User: The target is the PH domain of mouse cytoplasmic tyrosine-protein kinase BMX: KSILEELLLKKSQQKKKMSPNNYKERLFVLTKTSLSYYEYDKMKRGSRKGSIEIKKIRCVEKVNLEEQTPVERQYPFQIVYKDGLLYVYASNEESRCQWLKALQKEIR

The starting antibody Fv, numbered sequentially along each chain, is: VH: QVQLVQSGAEVKKPGASVKVSCKAFGYTFTRSSMHWVRQAPGQGLEWVGWINLDDGRTRYAQKFQGRVTMTRDTSISTAYMELSRLRSDDTAVYYCARSEYGRLGKSDSWGQGTMVTVSS VL: DIQMTQSPSSVSASVGDRVTIACQASQYIYSFLNWYQQRPGKAPQLLIYKADDLESGVPSRFSGSGSGTDFTLTINSLQPEDFATYYCQQVLFAPDTFGGGTKLEIK

Modelled complex:
């Protein structure tokens, strides 16, 4: 049913000066119609925190690591869509490439 | 069942090097990373560094940079930590601790520890 | 480097007591904090992941709370096996620093 599922680190888009939280661990789930991300605690999928229709994704691409991140999350890519931009950090190069390949296939 | 088995105790003189091994059992070695943590006698835990067991990328605490090298041999599911130019204050138990793929520092399996004693 | 300050450094308590241990980060670490128990002569064991997620097999009398910079480990109804040293560890930015430890001793 899902094409790809993985725990990835997502960078928050909050721009408030006093906003402390920039990084969120999320379970990303790719289907033929959507890319969704969920809270994930205790080996269990929690509430959905966002969803992007595949038809609204404009491109996906590798980006350079330009800031300090957790050691397990050093492989960023970005997802540009109609209403914004997601920065996502994978655990290794193979995982980043798998996500790019899967997303590029589904957006045509 | 996940198990990490470390090499035995070492006694070294100042200026020497030590290489500690950590052999993994019961899981897919390359789907994890390894943290190395030490504990001097009567002291707390100190993070030494980390290695991605798939691609070999490393990160070291600044105080060990230039003296520590972390490697792995995927064919025998073994991680290594080598510390050079040993000093008496490097005397400690050295632990390996695995973190499951994609989990942030979740060190849920630890080796038994390797005592390294540095004395003249 | 992110400093982790644990308090108290030691605590004496009796079986059945409730104990709290505090951990403070020198900068914002969200919820990227783990707690470990270390019995004498043994390797540390993970108790709590991501501030409040109880590790499998850990008794429910252990709980964690907090986010940002201030975190608490609570042990309800102490048992004899709980007399050990406890460490917090931040896992946001390397080096993945530990707190100084809290030794829990029998009164």
């Amino acid at each position: 049913k899902s094409i790809l599922e993985e725990l990835l680190l997502k960078k928050s888009q909050q721009k408030k000066k006093m906003s402390p939280n920039n990084y969120k661990e999320r379970l990303f789930v790719l289907t033929k119609t959507s890319l969704s991300y969920y809270e994930y605690d205790k080996m269990k999928r929690g509430s959905r925190k966002g969803s992007i229709e595949i038809k609204k994704i404009r491109c996906v691409e590798k980006v350079n690591l330009e800031e300090q991140t957790p050691v397990e999350r050093q492989y960023p890519f970005q997802i540009v869509y109609k209403d914004g931009l997601l920065y996502v950090y994978a655990s290794n190069e193979e995982s980043r490439c798998q996500w790019l390949k899967a997303l590029q296939k589904e957006i045509r | 069942q996940v198990q990490l088995v470390q090499s035995g105790a070492e006694v070294k003189k100042p200026g020497a090097s030590v290489k500690v091994s950590c052999k993994a059992f019961g899981y897919t070695f390359t789907r994890s990373s390894m943290h190395w943590v030490r504990q001097a006698p009567g002291q707390g835990l100190e993070w030494v560094g980390w290695i991605n067991l798939d691609d070999g990328r490393t990160r070291y605490a600044q105080k060990f940079q230039g003296r520590v090298t972390m490697t792995r041999d995927t064919s025998i599911s073994t991680a290594y930590m080598e510390l050079s130019r040993l000093r008496s204050d490097d005397t400690a138990v050295y632990y390996c601790a695995r973190s499951e793929y994609g989990r942030l520092g979740k060190s849920d399996s630890w080796g038994q520890g390797t005592m390294v004693t540095v004395s003249s | 480097d992110i400093q982790m300050t644990q308090s108290p450094s030691s605590v004496s308590a009796s079986v059945g007591d409730r104990v709290t241990i505090a951990c403070q980060a020198s900068q914002y670490i969200y919820s990227f904090l783990n707690w470990y128990q270390q019995r004498p002569g043994k390797a540390p064991q993970l108790l709590i992941y991501k501030a409040d997620d109880l590790e499998s097999g850990v008794p429910s009398r252990f709980s964690g709370s907090g986010s940002g910079t201030d975190f608490t480990l609570t042990i309800n109804s102490l048992q004899p096996e709980d007399f050990a040293t406890y460490y917090c560890q931040q896992v946001l930015f390397a080096p993945d620093t530990f707190g100084g430890g809290t030794k829990l001793e029998i009164k």

Expert: All structures and binding effects here are computed predictions, not measurements.

User: What happens with heavy-chain N52H plus light-chain Y30F and F93L?

Expert: N52 grazes target S91 and N92, Y30 lies along target N21 to Y23, and F93 meets target Y23, Q68 and T69. The candidate is a far poorer predicted binder, with no reliable complex to explain why.

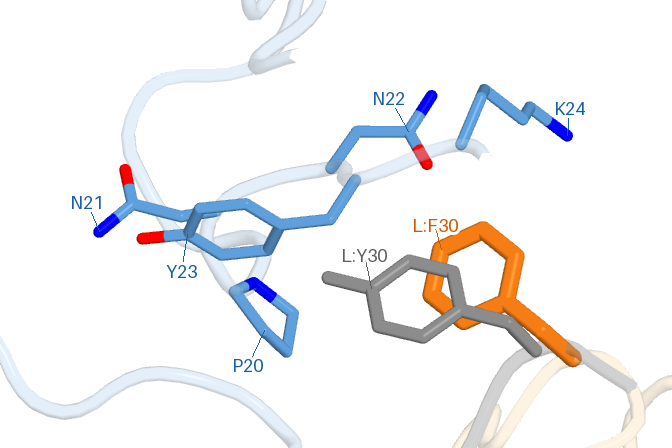
Light-chain Y30F near target P20 to K24, with the old side chain gray, the new orange and the target blue. Each close-up shows one of several predicted models, with close polar atoms joined by dashes; some don't hold up in repeat predictions, and the text doesn't count them.

User: And light-chain Y30N with D96L?

Expert: Y30 hydrogen-bonds to the backbone of target N22, and D96 sits near target E72. The pair is predicted to strengthen binding, making this the parent for subsequent mutations. N30 keeps only faint contact, L96 rests against target V71, and light-chain L92 gains a backbone hydrogen bond there. Replacing charge repulsion with hydrophobic contact probably helps, though neither mutation is tested alone.

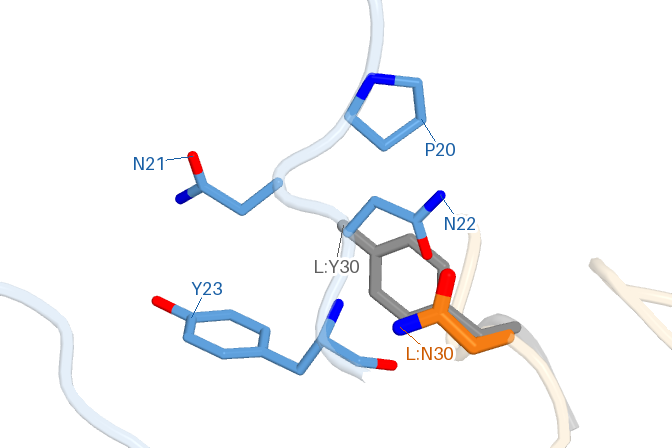
Light-chain Y30N beside target P20 to Y23.

User: What about heavy-chain H35W with light-chain N30D and D53K?

Expert: H35 hydrogen-bonds to target E72, N30 skims target N21 to Y23, and D53 touches target K42. Predicted binding is about unchanged, so the parent stays. W35 keeps the bond, while D30 and K53 form salt bridges with target K24 and D41, respectively. Losses elsewhere may offset these gains.

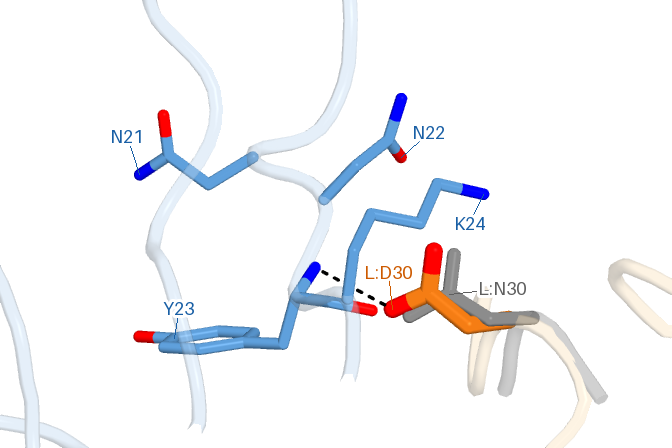
Light-chain N30D beside target N21 to K24.

User: How do heavy-chain G105D and light-chain F93T fare?

Expert: The G105 backbone bonds to target E72, and F93 covers target Y23 and Q68 to P70. This candidate is predicted to bind far more weakly. Its placement is uncertain, but an acid near E72 and a lost aromatic ring could both hurt.

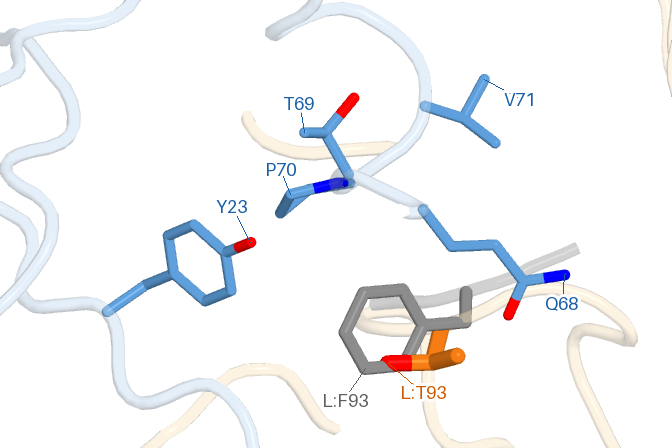
Light-chain F93T with target Y23 and Q68 to V71.

User: What about heavy-chain S33R and light-chain L96Y?

Expert: S33 just reaches target E72, and L96 contacts target V71. The mutations are predicted to weaken binding greatly. No dependable structure emerges, so crowding by the larger side chains is only a guess.

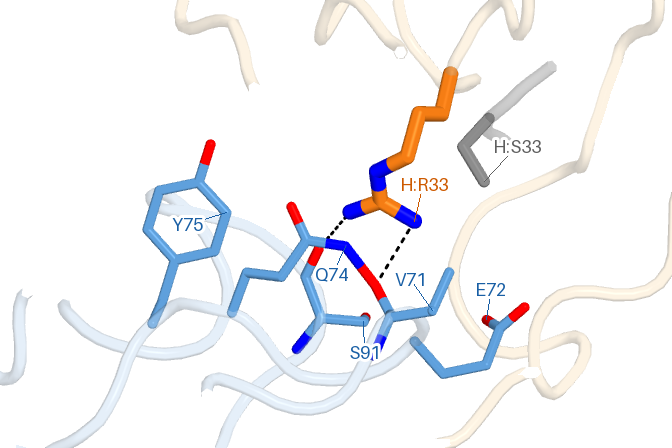
Heavy-chain S33R near target V71, E72 and Y75.

User: And heavy-chain W50F, R59L and G105N?

Expert: W50 and R59 touch target V71 and Q74, while W50 and G105 engage target E72. The result is a poorer predicted binder. N105 contacts V71 and E72, but F50 loses Q74 and L59 hardly reaches the target, suggesting that the shorter side chains cover this patch less well.

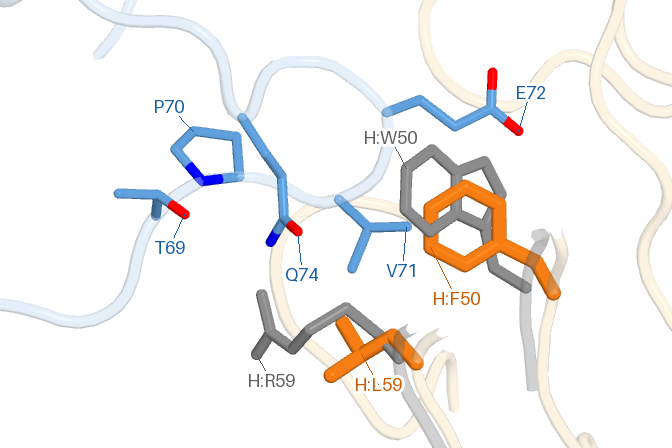
Heavy-chain W50F and R59L near target V71, E72 and Q74.

User: What follows from heavy-chain D55Y with light-chain Y49F and L92W?

Expert: D55 hydrogen-bonds to target Y75, Y49 to target E25, and L92 lies against target Y23 and P70. Predicted binding is much weaker. With no trustworthy complex, lost polar groups and added bulk both remain possible causes.

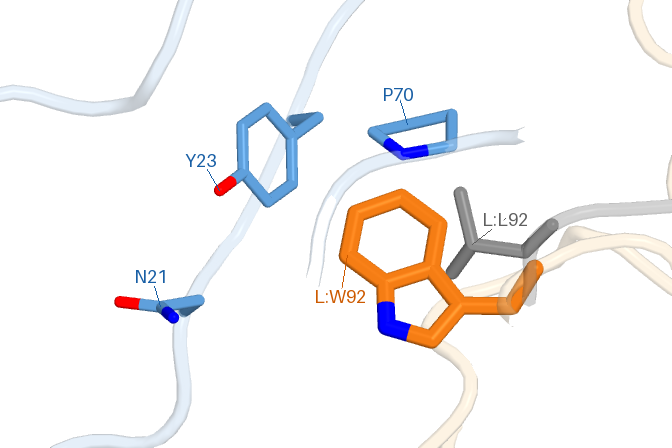
Light-chain L92W with target N21, Y23 and P70.

User: How about heavy-chain H35N and L104W?

Expert: H35 bonds to target E72, and L104 touches target P70, E72 and R73. The candidate is predicted to bind more weakly. W104 meets target L9, E72 and R73, but N35 and heavy-chain S99 and G105 no longer bond to E72, which may explain the decline.

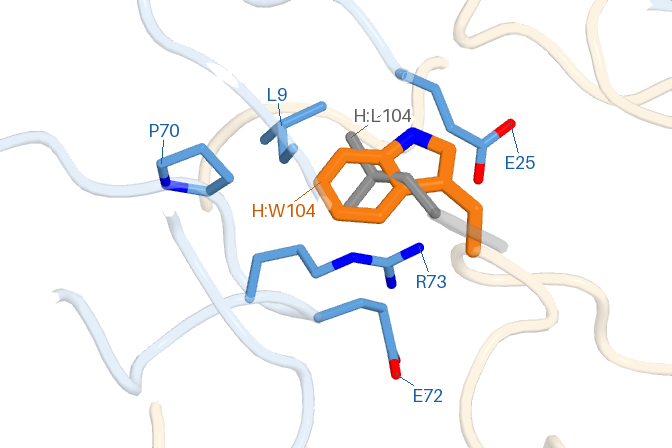
Heavy-chain L104W among target L9, E72 and R73.

User: And heavy-chain G105F with light-chain Y28T and D53S?

Expert: The original residues contact target E72, P20 and K42, respectively. Predicted binding is similar, and the parent is kept. F105 leans on E72, T28 loses steady contact, and S53 only brushes the target. Position 105 apparently can accept bulk, and those light-chain contacts may be dispensable.

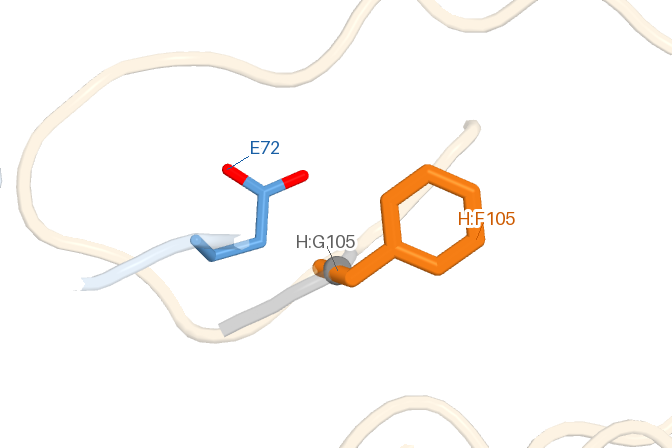
Heavy-chain G105F beside target E72.

User: What do heavy-chain R57Y and light-chain Y28I do?

Expert: R57 bonds to the backbone of target Q74 and lies against target Y75, while Y28 touches target P20. They give a far poorer predicted binder. Y57 bonds to Q74 but leaves Y75, as does heavy-chain N52, and I28 disengages. Loosening the hold on Y75 is a plausible cause.

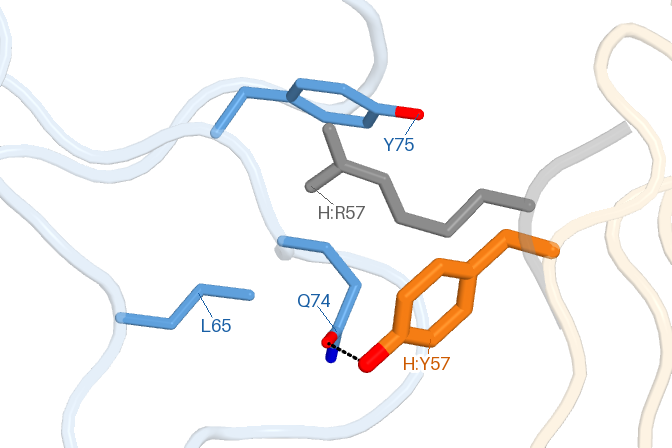
Heavy-chain R57Y near target L65, Q74 and Y75.

User: What about heavy-chain H35Y and D55F with light-chain K50T?

Expert: H35 bonds to target E72 and D55 to target Y75, while K50 forms a salt bridge with target E25. The set is predicted to weaken binding. Y35 preserves its bond, but F55 shifts to target N92 and T50 loses contact, so the missing polar interactions probably matter.

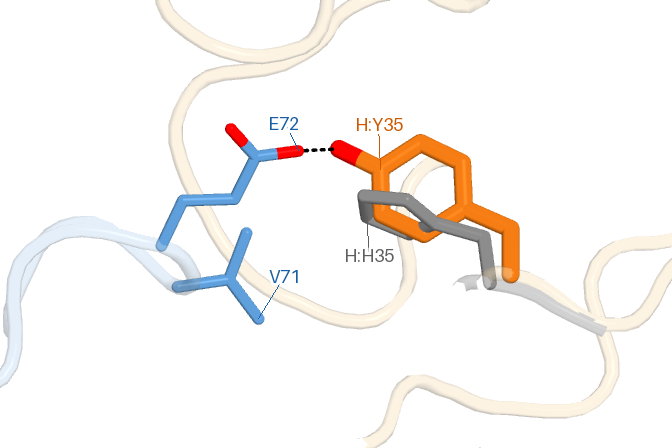
Heavy-chain H35Y beside target V71 and E72.

User: And heavy-chain L104I and G105Q with light-chain Y49A?

Expert: Y49 and the L104 backbone bond to target E25, and G105 to target E72. This candidate is predicted to bind more weakly. I104 moves to target Y40, while Q105 and A49 make no lasting contact, suggesting a displaced CDR-H3 loop.

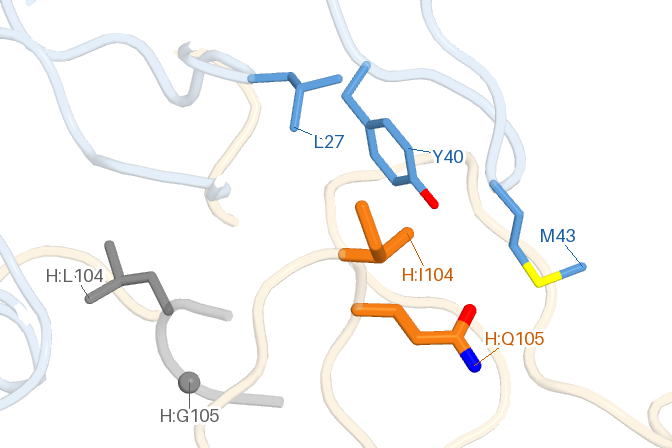
Heavy-chain L104I and G105Q near target L27, Y40 and M43, with the parent overlaid on the new pose.

User: How do heavy-chain R57K, E100P and L104I fare?

Expert: R57 contacts target Q74 and Y75, E100 has no steady partner, and L104 meets target E25, P70, E72 and R73. This candidate is predicted to bind more tightly and becomes the parent. K57 still touches Q74 and Y75, and I104 nestles against target L9 and R73, keeping the backbone bond to E25. P100 stays out of contact but might stiffen the loop; the individual contributions are unresolved.

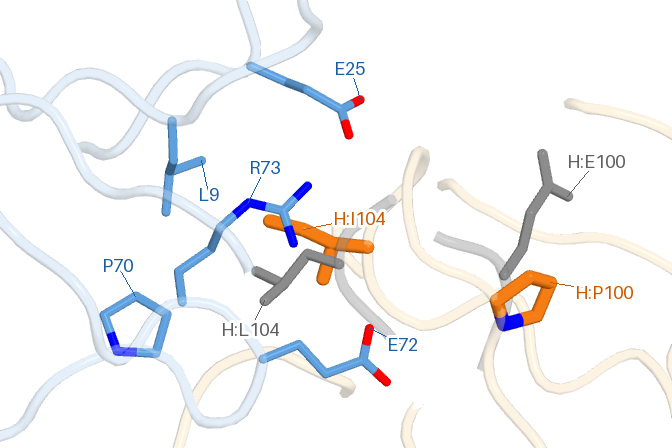
Heavy-chain L104I and E100P with target L9, E25 and R73.

User: What about heavy-chain D55I and R59L?

Expert: D55 hydrogen-bonds to target Y75, and R59 to target Q74. The pair is predicted to weaken binding sharply. Both replacements still touch those partners, but their hydrocarbon side chains cannot hydrogen-bond, which likely contributes.

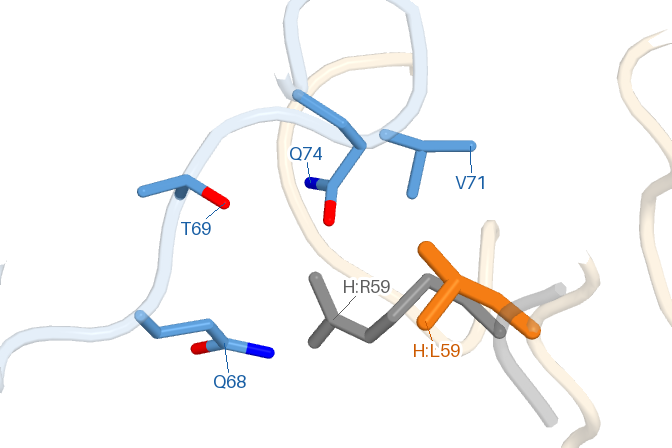
Heavy-chain R59L near target V71 and Q74.

User: And heavy-chain G105D with light-chain F32M?

Expert: G105 bonds to target E72, and F32 rests on target L9. This is a much poorer predicted binder, with no reliable placement. Repulsion from E72 would fit both G105D candidates, although neither isolates it.

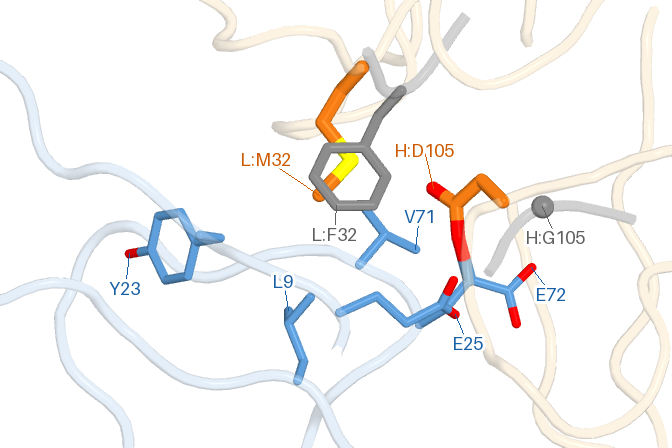
Light-chain F32M and heavy-chain G105D with target L9, Y23 and E72.

User: What happens with heavy-chain D55A and R103L plus light-chain K50H?

Expert: D55 bonds to target Y75, while R103 and K50 form salt bridges with target E25. The candidate is predicted to bind far more weakly. A55 scarcely reaches Y75, L103 retains only target L7, and H50 hydrogen-bonds to E25. Removing positive charge around E25 probably compounds the loss at Y75.

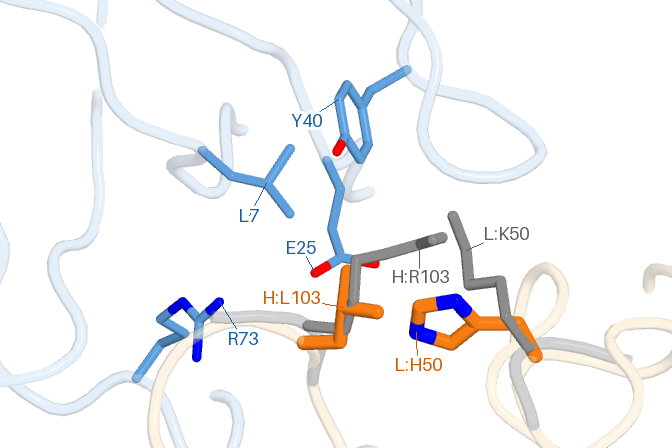
Heavy-chain R103L and light-chain K50H near target L7, E25 and Y40.

User: And heavy-chain D55S and Y101F with light-chain L96R?

Expert: D55 bonds to target Y75, Y101 covers target S91 and N92, and L96 touches target V71. These mutations are predicted to weaken binding greatly. The new contacts are uncertain, though arginine may suit hydrophobic V71 poorly.

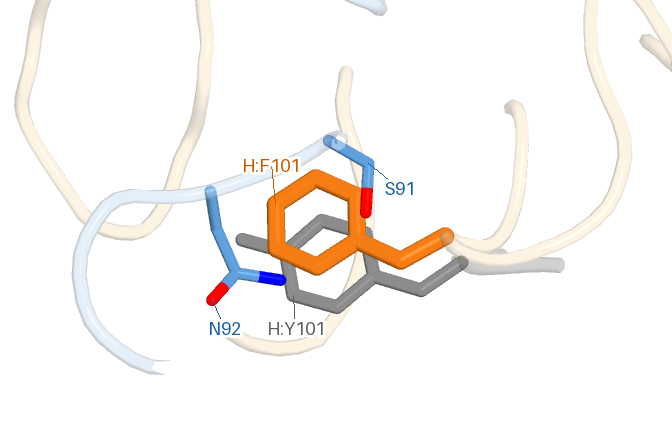
Heavy-chain Y101F beside target S91 and N92.

User: Which design is best overall?

Expert: The parent carrying light-chain Y30N and D96L with heavy-chain R57K, E100P and L104I, a far better predicted binder than the start: VH: QVQLVQSGAEVKKPGASVKVSCKAFGYTFTRSSMHWVRQAPGQGLEWVGWINLDDGKTRYAQKFQGRVTMTRDTSISTAYMELSRLRSDDTAVYYCARSPYGRIGKSDSWGQGTMVTVSS VL: DIQMTQSPSSVSASVGDRVTIACQASQYINSFLNWYQQRPGKAPQLLIYKADDLESGVPSRFSGSGSGTDFTLTINSLQPEDFATYYCQQVLFAPLTFGGGTKLEIK

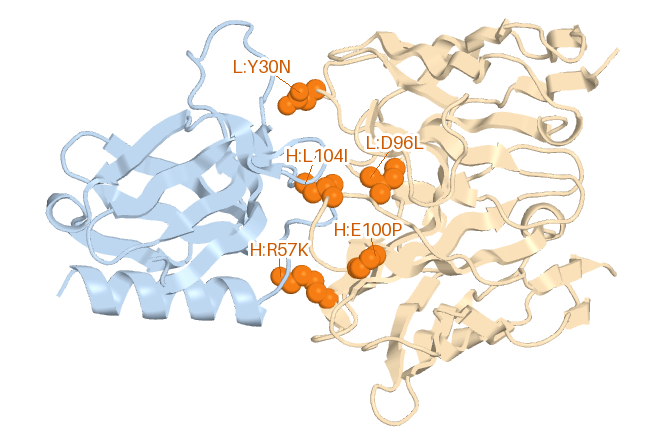
The final complex, with the target pale blue, the binder pale orange and mutated side chains as orange spheres.

User: What does this target want from a binder?

Expert: The predictions favor hydrophobic side chains around target V71, from light-chain L96 and heavy-chain W50, and hydrogen-bond donors for target E72, from heavy-chain H35, S99 and the G105 backbone. Target Q74 and Y75 suit polar heavy-chain N52 and D55, with long basic residues at 57 and 59. Target E25 pairs with positive heavy-chain R103 and light-chain K50. Nonpolar heavy-chain I104 and light-chain F32 cover target L9, while aromatic light-chain F93 spans target Y23 and Q68 to P70.

The mutations come in groups, so individual lessons are tentative. Still, the predictions favor keeping heavy-chain D55 and light-chain F93, preserving the salt bridges to target E25, and avoiding aspartate at heavy-chain 105 or a charged or aromatic residue at light-chain 96.